# Reshaping a nanobody against threonylcarbamoyl-AMP synthase

The target is threonylcarbamoyl-AMP synthase from Gammaproteobacteria: MSSNLLSASDRARIIALYQSNGVFAYPTEAVWGLGCNPFNRTAVERILALKKRPEDKGLIVVAADLSQLEAHLELTPEIIARITTPQSRSTTWLVPCPESMPSWVRGTHTQLAVRFSNHPLVKLLCESVAGPIISTSANPAGLSEALSEAETRAYFGDGVDCYVRGSLGDDPRPSQIIDSQSGAILRS

The starting nanobody is: QVQLQESGGGLVQPGGSLRLSCAASGLTFEIYSMSWYRQAPGKERELVATTIQGVSTPQYADSVKGRFTISRDNAKNTVSLQMNSLKPEDTAVYYCNLKALDDIYLKDYWGQGTQVTVSS

Predicted starting complex, target first:
């Protein structure tokens, strides 16, 4: 059943966009998101422009699992144990990262906001591109998050290279936010 | 807008005590931590003590353990630092710091600082 979430041609297109300056929209756990290769400055800047979002605020990076991000994070055994523990709901972790993490991703922060997605399509996208993906709500600043492909297209039109077909997750709540160093819940 | 105001600094003899206080106003977000830092002339700012929301045990720099006590009044958004057995090495400008979630990341807020001078 998961192999039917993304056609072979759509998978190939997403891979090609990720390897270029491409930007794509896709459904996530609660809302539609914009994504690209986080290490491609041009692609990330396209997303920031579409959203009218300042770079210094930082963005979330989504991955299928820790192995896709561990080389980019400053991890301790305690942090690893915490961030790999299953959560009952969608969770964004604030995890220390080195100064080499691009400022167009982390903004002015010394941590990176990361989510390890259990949404089947999001996980498949990360696995397909063999890497993490930018994840930010699909709306310009000051407007409501898009809850459908149609709303996303209404916001961005041809500014987005591909709209991935699919459904939102079952829980409409935004992710909880947890500090990985202390375990403190910053947003529930 | 968030504002932090420190009080309680001053001149004290070695072995004496001071109590610093910091009040936070203008908060629209939940506070992650309230902390005290200090900076002596020619040195980098260093963490002295911190309290983290949801964590029962405060953290202290090794140089102040057993002498300083941090406490927090959540109802008043106030953090205090009781400094006992003060030494000349404790002479510094002491800064209140607050961390709170701003969108998806933590942001630091700083007070103006209060001078503590320990000398005979």
């Amino acid at each position: 059943m998961s192999s039917n979430l993304l056609s072979a041609s759509d998978r190939a297109r997403i891979i090609a966009l990720y390897q270029s300056n491409g930007v794509f929209a896709y459904p996530t756990e609660a809302v539609w998101g914009l994504g690209c290769n986080p290490f491609n400055r041009t692609a990330v800047e396209r997303i920031l422009a579409l959203k009218k979002r300042p770079e210094d605020k930082g963005l979330i990076v989504v991955a299928a699992d820790l192995s896709q991000l561990e080389a980019h994070l400053e991890l301790t055994p305690e942090i690893i144990a915490r961030i790999t523990t299953p959560q009952s709901r969608s969770t964004t972790w604030l995890v220390p990262c080195p100064e080499s993490m691009p400022s167009w991703v982390r903004g002015t922060h010394t941590q990176l906001a990361v989510r390890f997605s259990n949404h089947p399509l999001v996980k498949l996208l990360c696995e397909s591109v063999a890497g993490p993906i930018i994840s930010t709500s699909a709306n310009p600043a000051g407007l409501s998050e898009a809850l459908s492909e149609a709303e996303t297209r209404a916001y961005f039109g041809d500014g987005v290279d591909c709209y991935v077909r699919g459904s939102l997750g079952d829980d409409p709540r935004p992710s909880q936010i947890i500090d990985s160093q202390s375990g403190a819940i910053l947003r529930s | 807008q968030v504002q932090l105001q420190e009080s309680g600094g001053g001149l004290v003899q070695p072995g004496g005590s001071l109590r610093l206080s910091c009040a936070a106003s203008g908060l629209t977000f939940e506070i992650y931590s309230m902390s005290w830092y200090r900076q002596a002339p020619g040195k980098e700012r260093e963490l002295v003590a911190t309290t983290i929301q949801g964590v029962s045990t405060p953290q202290y720099a090794d140089s102040v353990k057993g002498r300083f006590t941090i406490s927090r009044d959540n109802a008043k958004n106030t953090v205090s630092l009781q400094m006992n057995s003060l030494k000349p090495e404790d002479t510094a400008v002491y800064y209140c710091n607050l961390k709170a979630l701003d969108d998806i990341y933590l942001k630091d807020y700083w007070g103006q600082g209060t001078q503590v001078t320990v000398s005979s």

The site joins the target's C-terminal stretch, from Ile177 onward, to a largely hydrophobic patch around Leu59, Ile60, Leu94 and Ala113, flanked by Arg53. The nanobody, numbered sequentially, meets it with Tyr32 of CDR1 and with Leu101 and residues 103 to 106 of CDR3.

All structures and binding changes here come from a prediction model's assessment of each interface, not from measurement. Each round modifies the best design so far, the parent.

## Round 1

Our calculations indicate that glycine in place of Tyr32, with isoleucine in place of Leu106, strongly favors complex formation. Tyr32 gives up a hydrogen bond to the target's Ser182 and its packing on Ala184 and Leu186. Ile106, however, reaches the target's Leu94 and Asp179 as well as Leu186, and the binder's Glu30 now hydrogen-bonds to the terminal Ser188. Removing the ring may let CDR1 settle against the target's tail, though the swaps cannot be credited separately. Both are carried forward.

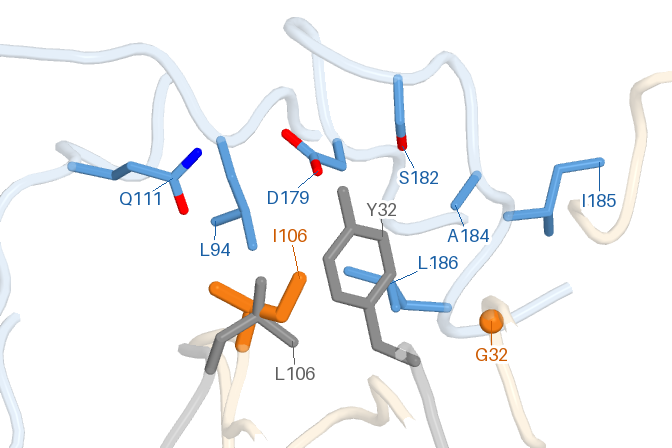
Gly32 and Ile106 near the target's Leu94, Asp179, Ser182 and Leu186, with old side chains gray, new ones orange and target residues blue. Only one of the repeated predictions is pictured each time, with dashes for its possible hydrogen bonds; the text counts only contacts that most of the models share.

## Round 2

With methionine in place of Gly54, glutamine in place of Leu101 and tyrosine in place of Asp103, affinity will probably fall sharply. No reliable pose emerges. In the parent, Leu101 rests on the target's Ile177, Leu186 and Arg187, and Asp103 pairs with the target's Arg53. A polar amide suits the first role poorly, and tyrosine cannot form the salt bridge. The parent stays.

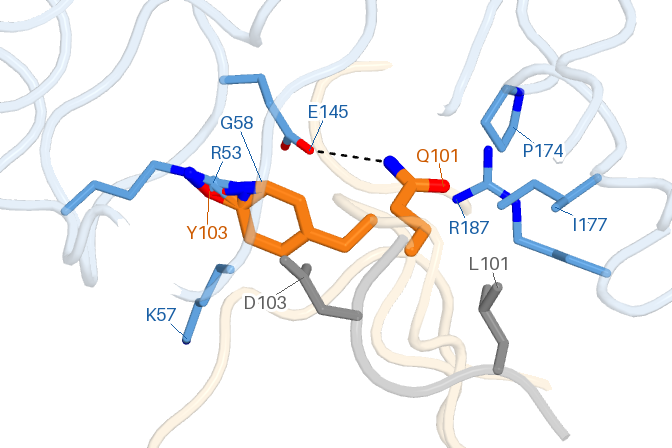
The Gln101 and Tyr103 swaps beside the target's Arg53, Ile177 and Arg187.

## Round 3

According to the prediction, the variant with lysine in place of Gln53, isoleucine in place of Val55 and leucine in place of Ile106 binds worse than the parent. Position 53 loses its backbone hydrogen bond to the target's Ile185, Ile55 only grazes Gly183, and Leu106 keeps just Leu186. The binder's Glu30 also releases Ser188. The interface apparently loosens in several places, and nothing is kept.

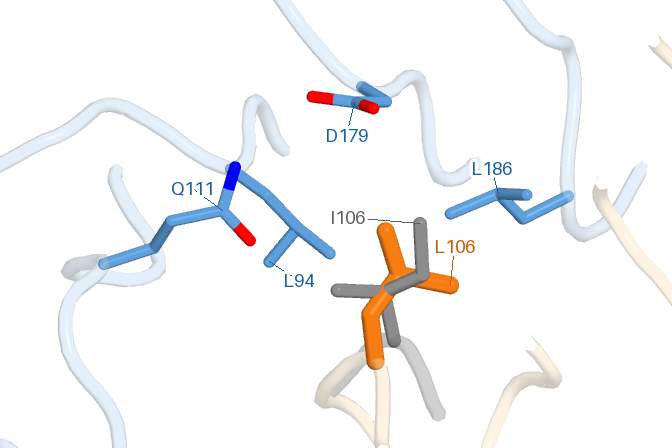
The Leu106 swap with the target's Leu94, Asp179 and Leu186.

## Round 4

Relative to the parent, serine in place of Gly32 with arginine in place of Gln53 seems to strongly disfavor complex formation. Ser32 lies against the target's Leu186, while the new arginine keeps the backbone bond to Ile185, packs on that residue and hydrogen-bonds to Ser188. Only the binder's Glu30 loses anything, its packing on Arg187, so the contacts hardly explain the drop. The parent stands.

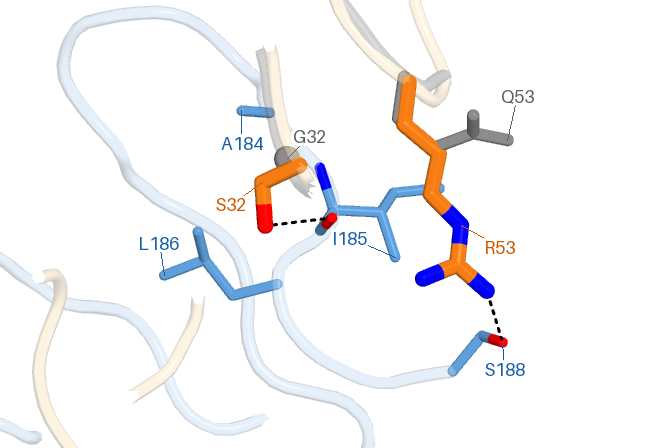
The Ser32 and Arg53 swaps along the target's Ile185, Leu186 and Ser188.

## Round 5

We calculate that alanine in place of Gln53, with leucine in place of Ile106, heavily disfavors the complex. Ala53 preserves the backbone bond to the target's Ile185, but Leu106 again misses Leu94 and Asp179. Isoleucine branches nearer the backbone and may fill this space better, although the shortened residue 53 could also contribute. Both swaps are dropped.

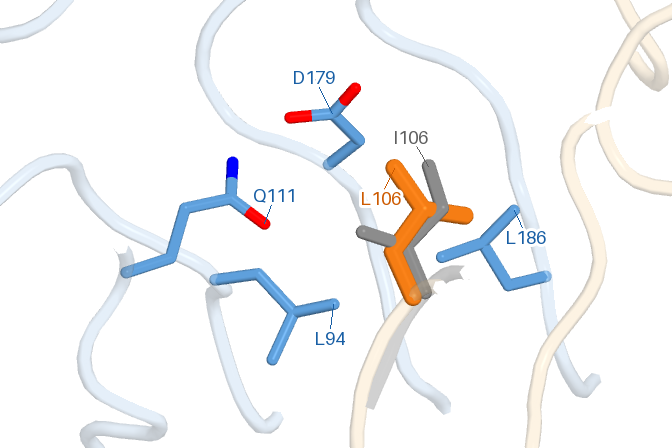
Leucine at position 106 amid the target's Leu94, Gln111, Asp179 and Leu186.

## Round 6

Given valine in place of Ile31 and arginine in place of Gln53, affinity will probably increase. Residue 31 just brushes the target's Ile185 either way. The arginine again lays its long side chain on Ile185 and reaches Ser188, this time with no contact lost elsewhere. That suggests Ser32 was the liability in round 4, though Val31 may also help here. This becomes the parent.

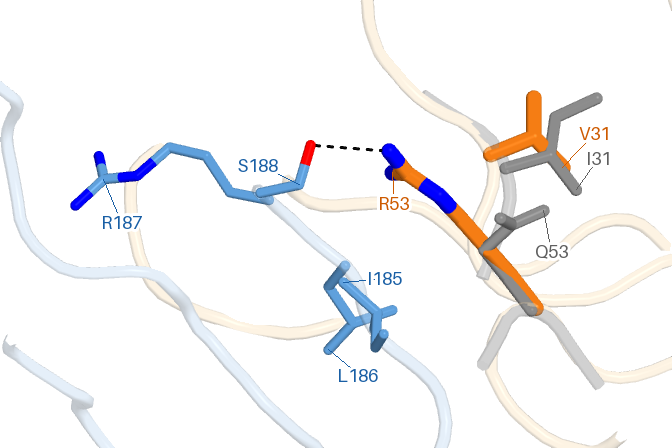
The Val31 and Arg53 swaps beside the target's Ile185 through Ser188.

## Round 7

The variant with glutamate in place of Asp103 and leucine in place of Ile106 is predicted to bind far worse than the parent. Glu103 retains the salt bridge to the target's Arg53, whereas Leu106 once more forfeits Leu94 and Asp179. The recurring loss casts suspicion on leucine without clearing the longer acid. Neither is retained.

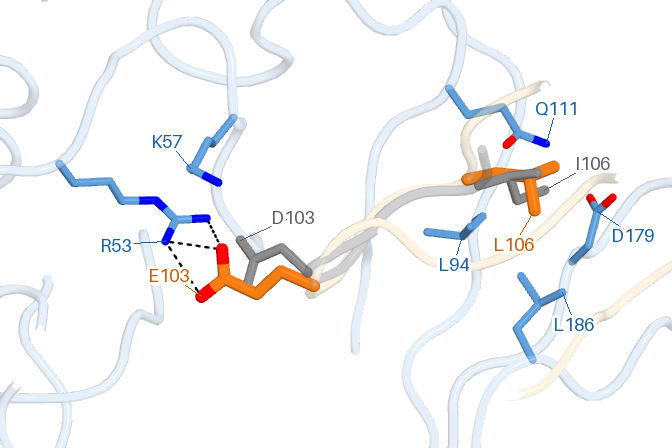
The Glu103 and Leu106 swaps with the target's Arg53, Leu94, Asp179 and Leu186.

## Round 8

Against the parent, isoleucine in place of Val31, tyrosine in place of Gly32 and lysine in place of Arg53 appear to weaken the complex greatly. Tyr32 hydrogen-bonds to the target's Asp179 and Ser182, but Lys53 loses the bonds to Ile185 and Ser188. The binder's Ile31 drifts off the target, Ile52 leaves Ala184, and Glu30 loses Ser188's backbone. The ring may gain its contacts by displacing its neighbors. The parent is unchanged.

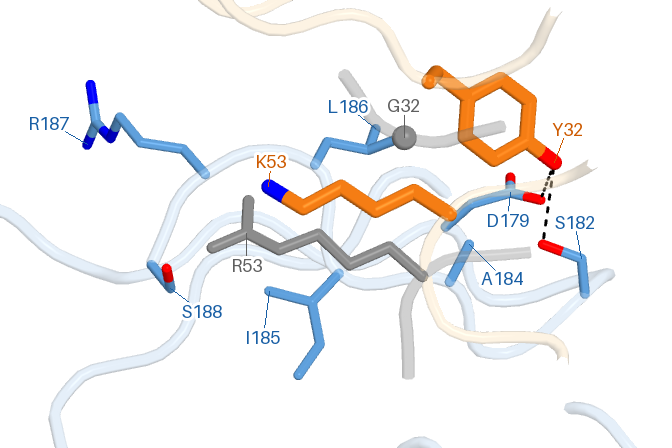
The Tyr32 and Lys53 swaps facing the target's Asp179, Ser182, Ile185 and Ser188.

## Round 9

Our calculations indicate that isoleucine in place of Val31, tyrosine in place of Ile52 and phenylalanine in place of Tyr105 together favor complex formation. Residue 31 remains peripheral, while Tyr52 extends its packing from the target's Ala184 to Ser182. Phe105 gives up hydrogen bonds to the backbone of Leu59 and Ala113, but stays against Gly58, Leu94, His109, Leu112 and Ala113 and adds Gln111. Packing seems to compensate for the missing hydroxyl. All three go forward.

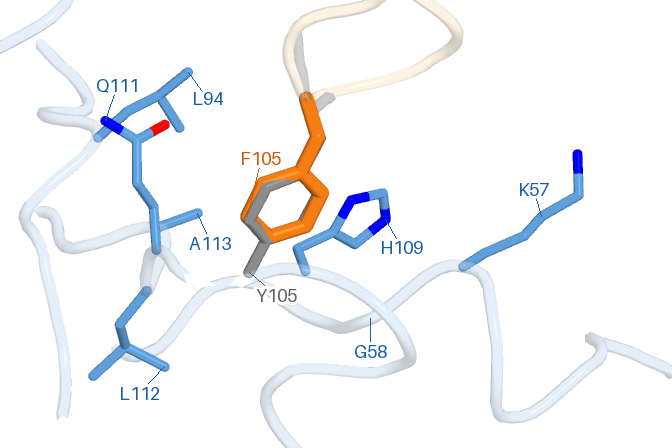
The Phe105 swap among the target's Gly58, Leu94, His109, Gln111 and Ala113.

## Round 10

With leucine in place of Gly32 and alanine in place of Gly54, affinity is expected to drop steeply. The model cannot place this variant with confidence. Both glycines sit at the edge of the target's Ile185, where side chains might crowd the interface or restrict the loops' backbone angles. The glycines remain.

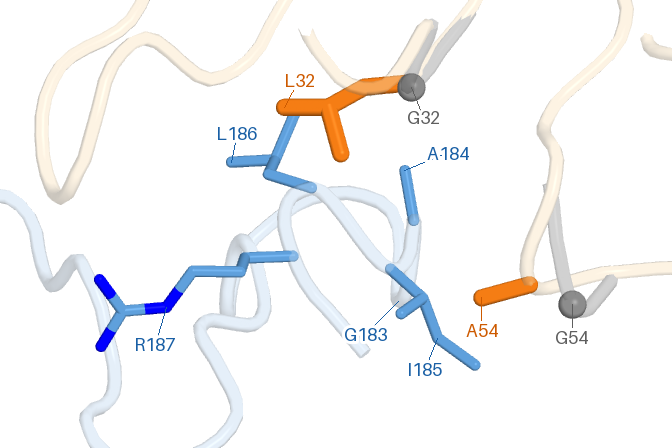
The Leu32 and Ala54 variant laid onto the parent's pose, beside the target's Gly183 through Arg187.

## Round 11

According to the prediction, the variant with tyrosine in place of Gly32 and lysine in place of Tyr52 binds much worse than the parent. It has no dependable pose. Bulk returns to position 32, and a flexible charge replaces the ring covering the target's Ser182 and Ala184; either could be responsible. We keep the parent.

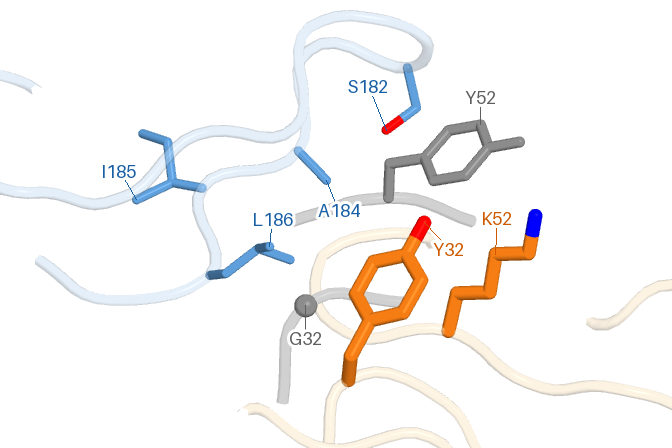
The Tyr32 and Lys52 swaps near the target's Ser182, Ala184 and Leu186.

## Round 12

Relative to the parent, phenylalanine in place of Tyr52 with valine in place of Ile104 seems to disfavor the complex severely. These small changes leave no trustworthy pose to explain the result. Valine may be too short to span the target's Leu59, Ile60 and Ile177 as Ile104 does, or the Tyr52 hydroxyl may matter. Neither swap survives.

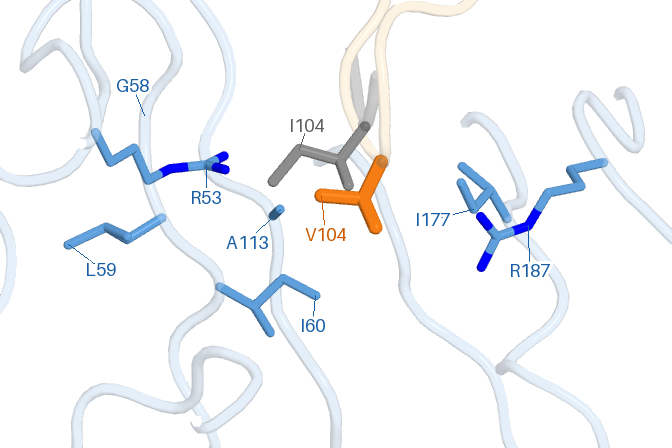
The Val104 swap with the target's Leu59, Ile60 and Ile177.

## Round 13

We calculate that threonine in place of Gly54, with valine in place of Leu101, strongly disfavors binding. The pose is again unresolved. Valine may fall short of the target's Ile177, Leu186 and Arg187, while threonine puts a branched side chain into CDR2 beside Ile185. The parent holds.

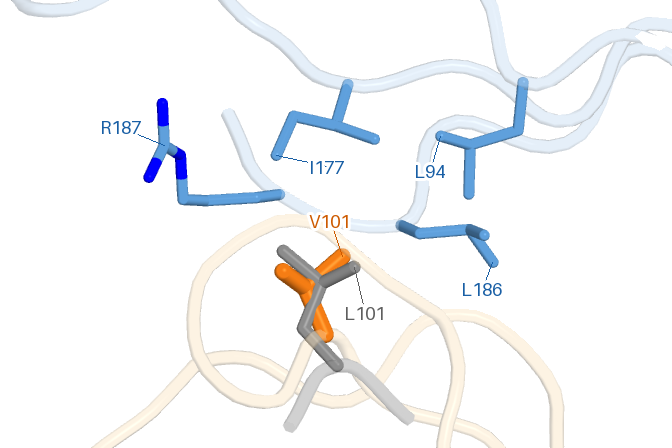
The Val101 swap with the target's Ile177, Leu186 and Arg187.

## Round 14

Given leucine in place of Gly32, phenylalanine in place of Ile104 and glutamine in place of Phe105, affinity will probably decrease greatly. No convincing complex is modelled. Plausibly, Phe104 crowds the target's Ile60 and Ile177, Gln105 cannot replace the ring against Leu94 and Ala113, or Leu32 obstructs CDR1's approach. All are discarded.

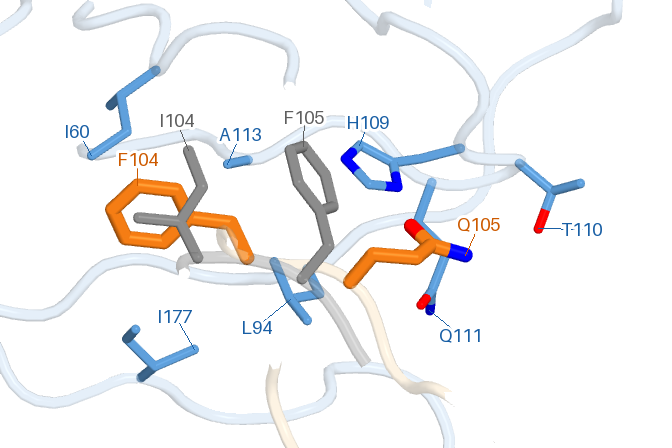
The Phe104 and Gln105 swaps near the target's Ile60, Leu94, Ala113 and Ile177.

## Round 15

The variant with serine in place of Glu30 and tyrosine in place of Phe105 is predicted to bind worse than the parent. The shorter Ser30 bonds to the backbone of the target's Leu186 and abandons Ser188. Tyr105 recovers its bonds to the Leu59 and Ala113 backbone but loses Gln111. Those bonds apparently fail to offset the losses, and the parent remains.

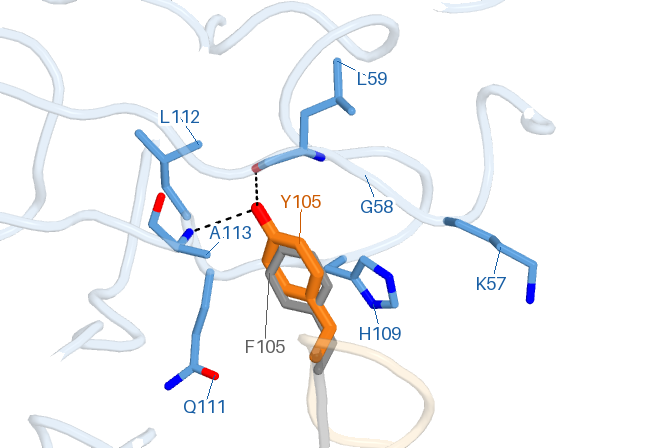
The Tyr105 swap among the target's Gly58, Leu59, Gln111 and Ala113.

## The final design and what the target wants

The best design comes from round 9: QVQLQESGGGLVQPGGSLRLSCAASGLTFEIGSMSWYRQAPGKERELVATTYRGVSTPQYADSVKGRFTISRDNAKNTVSLQMNSLKPEDTAVYYCNLKALDDIFIKDYWGQGTQVTVSS

It differs from the start by Gly32, Tyr52, Arg53, Phe105 and Ile106, and is predicted to bind far better, with a confidently modelled interface.

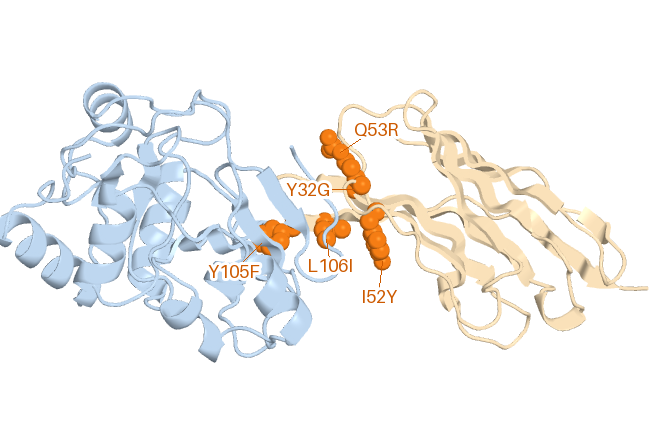
The final complex, with the target pale blue, the binder pale orange and side chains changed from the start as orange spheres.

The predictions favor a hydrophobic CDR3: leucine at 101 against the target's Ile177 and Leu186, isoleucine at 104 against Leu59 and Ile60, an aromatic ring at 105 between Gly58, Leu94 and His109, and isoleucine at 106 reaching Leu94 and Asp179. Beside these, Asp103 supplies the negative charge for the target's Arg53.

Along the target's tail, they favor long side chains that hydrogen-bond to Ser188, namely the binder's Glu30 and Arg53, with Tyr52 covering Ser182 and Ala184 and Val55 against Gly183. Position 31 accepts isoleucine or valine.

They argue against side chains at 32 and 54, lysine at 52 or 53, leucine at 106, and polar or resized residues at 101 and 104. Because no swap was tried alone, these preferences are inferences, firmest where they recur, as with glycine at 32 and isoleucine at 106.